Q: The target is the conjugal transfer protein TraD from Phyllobacteriaceae, or possibly one domain of it.

Target sequence: MLDLGKLRARERSLLQRKAKLETDLARLRAREKAAARKDDTRRKIVLGAVVLAAVEAGDVPADSVRRLVRKHAAERDKKLFVGTPFAVADGATESAPPDAPETAMQE

Starting minibinder: SSARAEQIRALRRLLRYYTRLFQQYVDDSAADDDGDDDDEEYRETKAAYNSGSRRLRNAIRAAQ

Predicted complex (target, then binder):
């Protein structure tokens, strides 16, 4: 009872089901990726609140946070902390020395 | 004082960044889902943002 028309129809039906499953799977994977990005953003928000609270309470010295920023933050993100207590201090010196201070031997 | 003014500007810059991070979360939540368990997660995340942003605003006020 091999009927070439029936075999070809069955093959087309299976290919249609496969295509639908692949589309559904791609949608699920896109949702997972979007959810993971949203969760990552949420972790950053929550960690920010926790660290700021701990520093305010005196549980963590601000200098300890500054060292973590220096050690672990991406270089582009370190600019966020310039002028705050968490600024990375490496190589931060005056652009030029001021005129010699008049502290020398005026007494 | 100019040192105090610089500190205030830096804290405001950090607060603005933190607020943009929360806005990104809001935008992702609105585009992603119709809200089921996400409403509780949203409220908890907003509470964390409110806590952190309040502390930054308090630091700005204290530096004035």

A: All structures here are computed rather than measured, as is every judgment that binding rises, falls or holds steady.

Q: Binder D32, in the first helix, only grazes target K38. What does D32V do?

A: The mutant comes out ahead in the prediction and becomes the parent sequence. V32 rests against target A34 and A35, while binder D28 and S29 gain contacts nearby. This alanine patch probably suits a nonpolar neighbor better than a charged one.

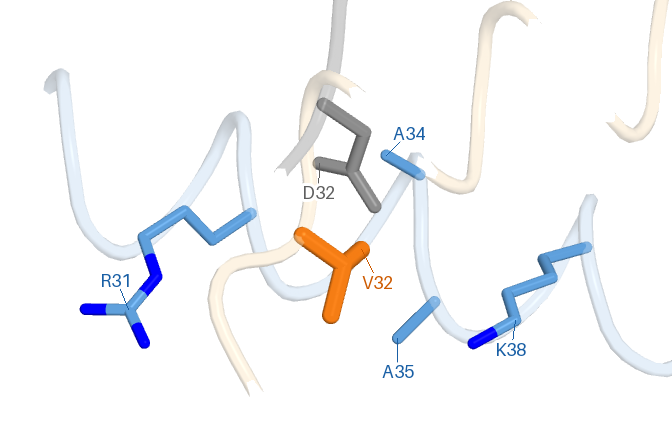
Binder D32V near target R31, A34, A35 and K38, with the old side chain gray, the new one orange and target residues blue. Each close-up shows one of several predicted models, with close polar atoms joined by dashes; the discussion ignores those that don't recur across predictions.

Q: In the second helix, binder E44 forms a salt bridge with target R42. What about E44S?

A: Predicted binding is about level, so E44 stays. Serine hardly reaches the arginine, suggesting that the bridge adds little.

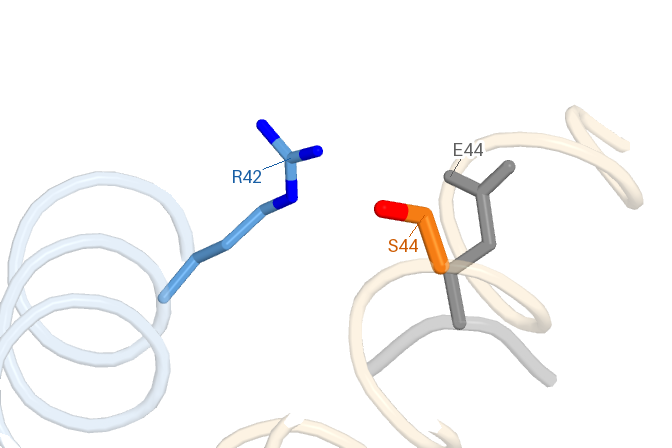
Binder E44S beside target R42.

Q: Binder L14 lies against target F81. How does L14V fare?

A: It ties with the parent sequence and is not kept. Valine meets target L80 instead, and binder L11 loses target T84. One hydrophobic contact may substitute for another.

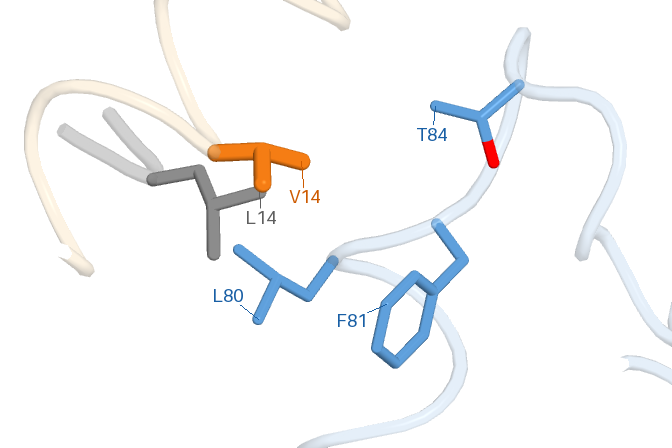
Binder L14V with target L80, F81 and T84.

Q: Binder Q24 touches target R37 and hydrogen-bonds to target T41. What happens with Q24E?

A: The prediction hardly moves, and Q24 remains. Glutamate only brushes T41, so the glutamine's contacts seem dispensable.

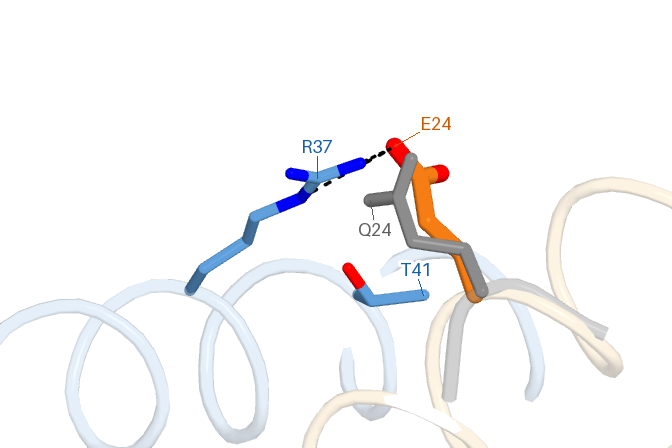
Binder Q24E near target R37 and T41.

Q: F22W enlarges a binder ring that sits against target I45. What follows?

A: This one comes out ahead in the prediction, and W22 joins the parent sequence. Tryptophan makes only glancing contact with I45, so the contacts don't explain the gain.

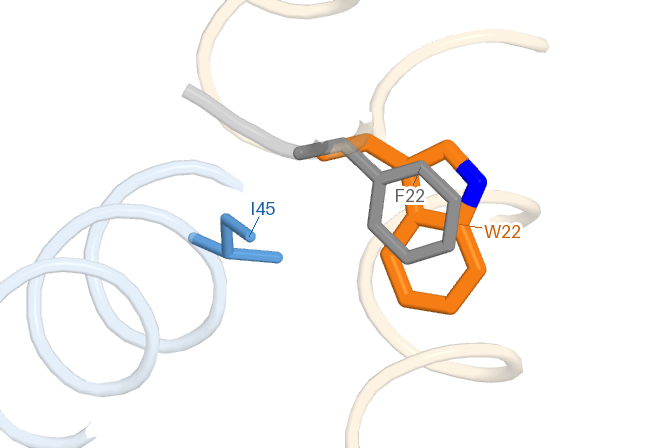
Binder F22W beside target I45.

Q: Binder A48, in the second helix, meets target V46. What about A48I?

A: The mutant falls behind in the prediction and is dropped. Isoleucine touches target I45 as well as V46, but binder Y18 loses its hydrogen bond to the backbone of target A49. The extra bulk may disturb the fit around that tyrosine.

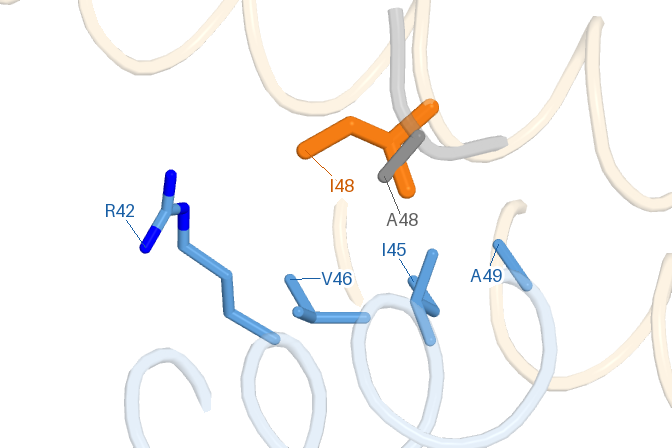
Binder A48I among target R42, I45, V46 and A49.

Q: Binder Y18 leans on target I45 and hydrogen-bonds to the backbone of I45 and A49, while binder Q24 contacts target R37 and T41. How does Y18L/Q24S do?

A: It comes out far behind in the prediction, so neither mutation is kept. Leucine scarcely touches I45, serine scarcely touches T41, and binder L56 loses target L52. Leucine has no hydroxyl for the backbone bonds, and Q24E is tolerated, so Y18L is the likelier cause, though it is not tested alone.

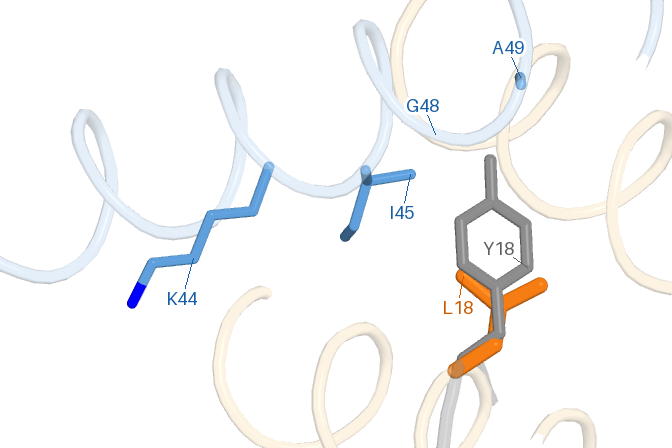
Binder Y18L with target K44, I45, G48 and A49.

Q: Binder L11 rests on target T84, in a loop. What does L11H bring?

A: The prediction puts it ahead, and H11 enters the parent sequence. Histidine touches the same threonine. A polar ring might suit that neighbor, but the contacts offer no clear explanation.

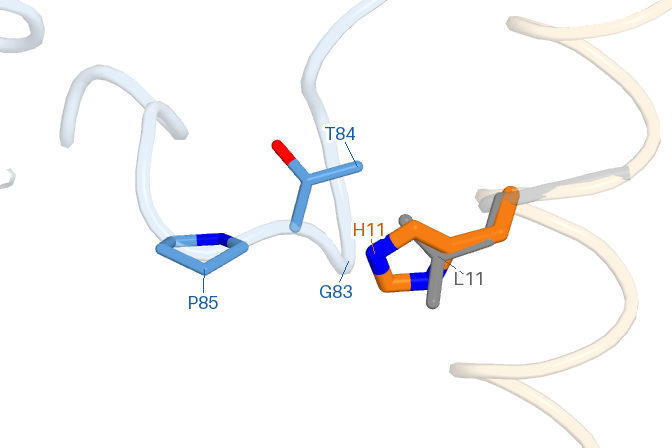
Binder L11H near target G83, T84 and P85.

Q: Binder L21 fits against target T41, K44 and I45. What about its isomer, in L21I?

A: It lands behind in the prediction, and leucine stays. Isoleucine retains only I45. Binder Y25 picks up T41, but the hydrogen bonds from binder Y18 to target A49 and binder Q24 to T41 disappear. Branching close to the backbone probably fits this spot poorly.

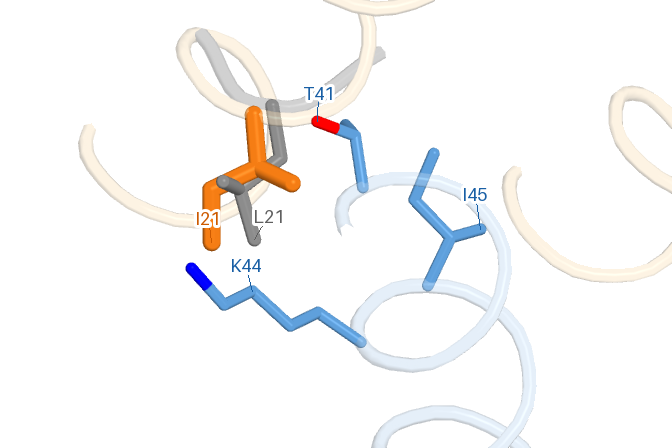
Binder L21I against target T41, K44 and I45.

Q: Binder A31 has only slight contact with target R31 and A34. How does A31I compare?

A: The two are about even in the prediction, so the parent sequence stands. Isoleucine settles against both residues, and binder D34 gains a salt bridge with target R31. Added contact at this edge seems to count for little by itself.

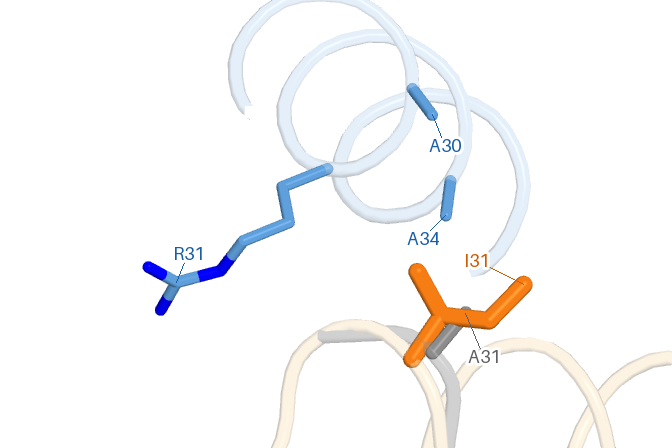
Binder A31I near target A30, R31 and A34.

Q: Binder A10 sits against target G83. What happens when both alanines change, in A10G/A31I?

A: The double mutant comes out ahead in the prediction, and both mutations carry forward. G10 only skims target L80, V82, G83 and T84, while I31 and binder D34 make the same contacts as with A31I alone. Since that mutant is level, the gain likely comes from A10G or the combination. Losing the methyl group may give the target loop room.

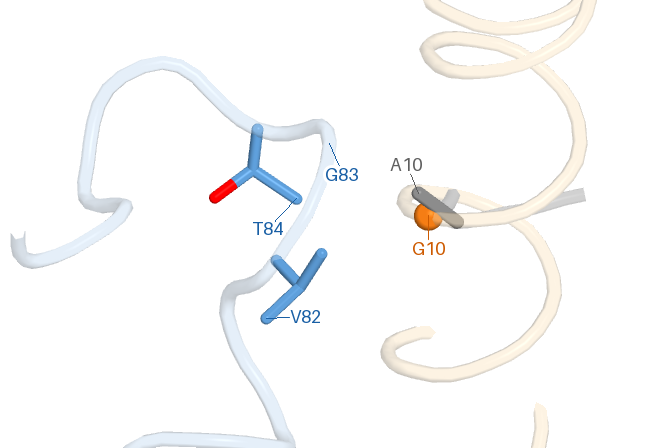
Binder A10G beside target V82, G83 and T84.

Q: Binder D28 touches target A34, R37 and K38, with a salt bridge to R37. What does D28N do?

A: Predicted binding holds roughly steady, and D28 remains. Asparagine keeps A34 and K38 but loses R37, and binder Q24 lets go of target R37 and T41. This polar network appears optional.

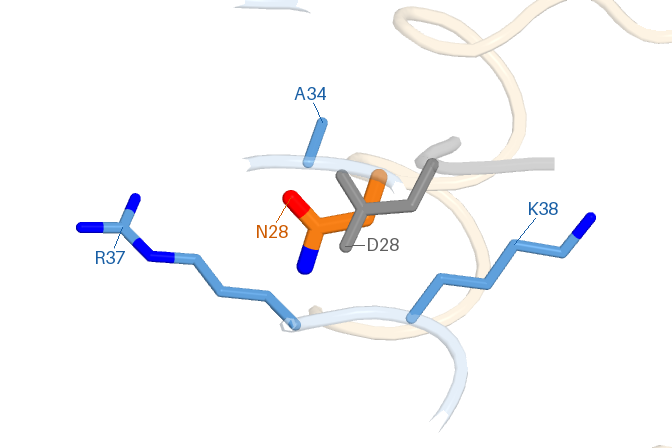
Binder D28N with target A34, R37 and K38.

Q: Binder Y17 lies on target L80. And Y17R?

A: It draws level in the prediction and is not adopted. Arginine still contacts L80, perhaps with its long carbon chain standing in for the ring. Binder D34 loses its bridge to target R31.

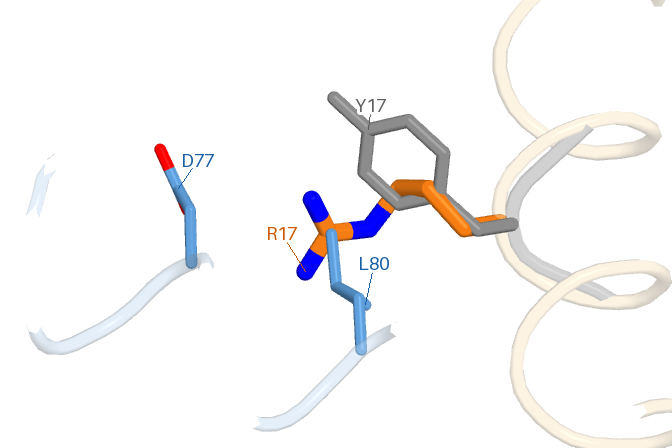
Binder Y17R near target D77 and L80.

Q: Binder H11 touches target T84. What if H11L restores the leucine?

A: The prediction is about unchanged, so H11 stays. Leucine contacts T84, and binder L14 now does too. Histidine's earlier advantage may depend on the surrounding sequence, which has since gained G10 and I31.

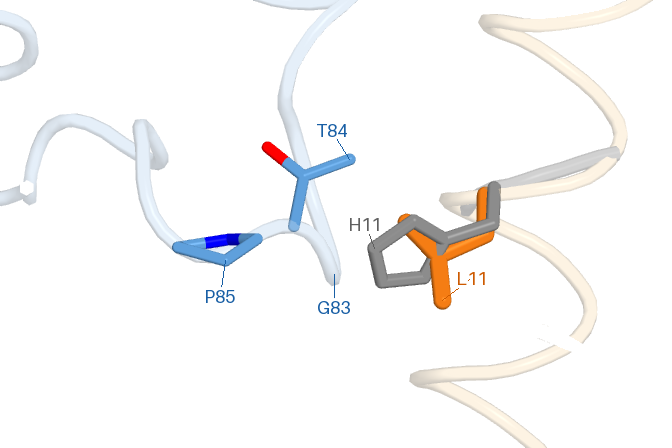
Binder H11L near target G83, T84 and P85.

Q: Binder V32 covers target A34 and A35 and makes a backbone hydrogen bond to target R31. How does V32A fare?

A: It comes out even in the prediction, and valine is retained. Alanine preserves all those contacts, while binder D34 switches its bridge from target R31 to K38 and binder S29 loses K38. The earlier gain here may owe more to removing aspartate than to valine's size.

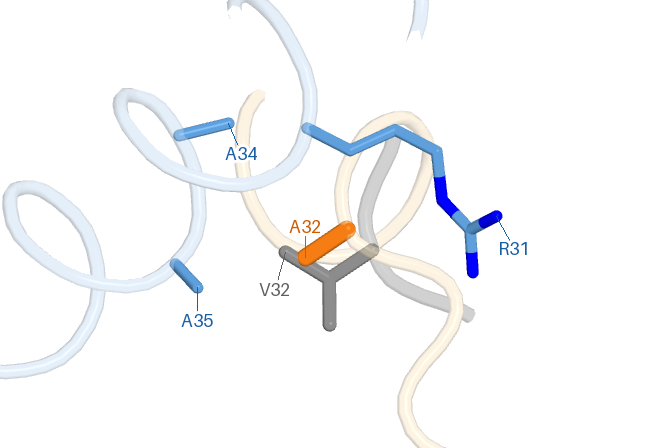
Binder V32A with target R31, A34 and A35.

Q: Binder D28 meets target A34, R37 and K38, and binder A48 meets target V46. What about D28F/A48S?

A: Neither sequence leads in the prediction, so both mutations are left out. Phenylalanine lies along R37 and K38 with no salt bridge, and binder Q24 again loses target R37 and T41. Serine keeps V46, consistent with a small residue fitting there, although the two effects could offset each other.

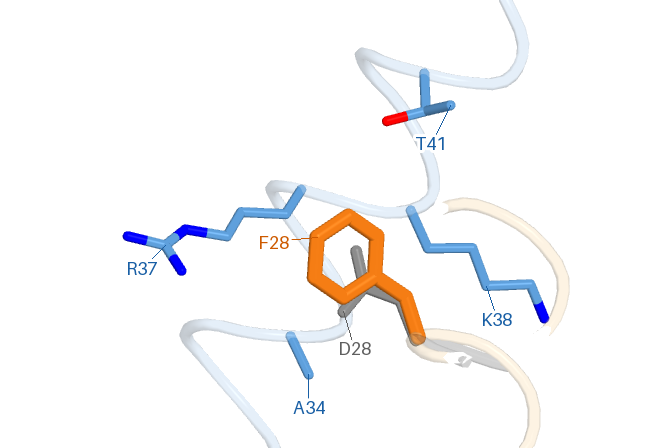
Binder D28F with target A34, R37, K38 and T41.

Q: Binder R13 touches target L80 and hydrogen-bonds to the backbone of target V82. Binder T45 touches target R42 and I45, hydrogen-bonding to R42. What does R13M/T45V do?

A: The predicted result is much the same, and the parent sequence is unchanged. Methionine makes no lasting target contact, while valine still touches R42 and I45. Binder E41 gains a salt bridge to R42, which may offset the lost hydrogen bonds and the contacts that binder Y25, S29 and D34 give up.

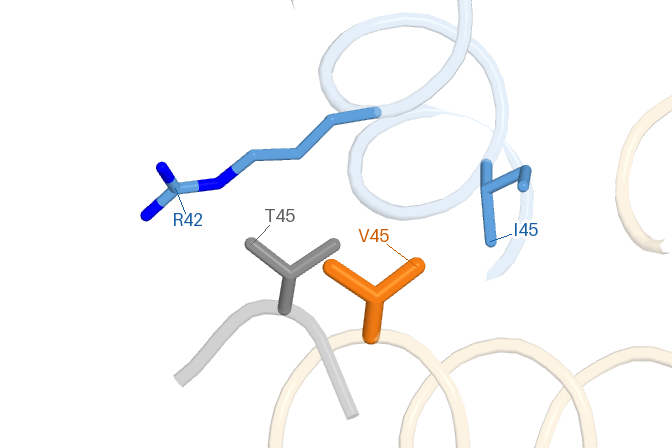
Binder T45V beside target R42 and I45.

Q: Which design is best overall?

A: The one carrying A10G/L11H/F22W/A31I/D32V. It comes out far ahead of the start in the prediction, with a confidently modelled interface.

Final minibinder: SSARAEQIRGHRRLLRYYTRLWQQYVDDSAIVDDGDDDDEEYRETKAAYNSGSRRLRNAIRAAQ

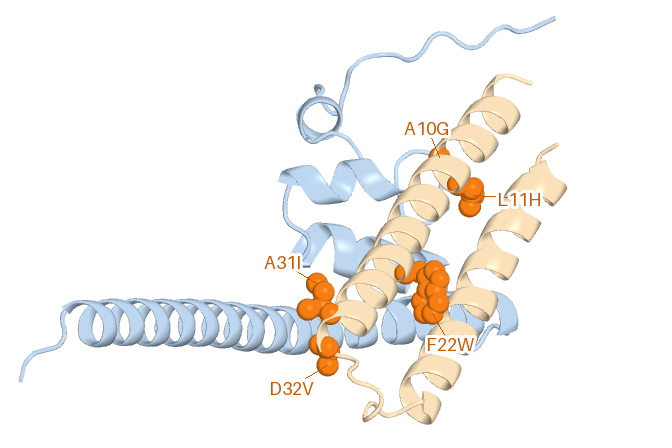
The final complex, with the target pale blue, the binder pale orange and side chains that differ from the start as orange spheres.

Q: What does this target want from a binder?

A: The predictions favor preserving the fit around target T41 to A49. That means tyrosine at binder position 18 for the backbone hydrogen bonds, leucine at 21, and a small residue at 48. Every mutant that falls behind loses the bond from binder Y18 to target A49. Tryptophan is favored at binder position 22, for unclear reasons.

Beside target A34 and A35, the predictions favor valine or alanine at binder position 32. Near the target's G83 loop, they favor glycine at binder position 10, tested only together with I31, while histidine at 11 helps in just one background. The salt bridges from binder D28 and E44 seem negotiable.

The choices to avoid, on these predictions, are aspartate at binder position 32, isoleucine at 21 or 48, and probably the loss of tyrosine at 18.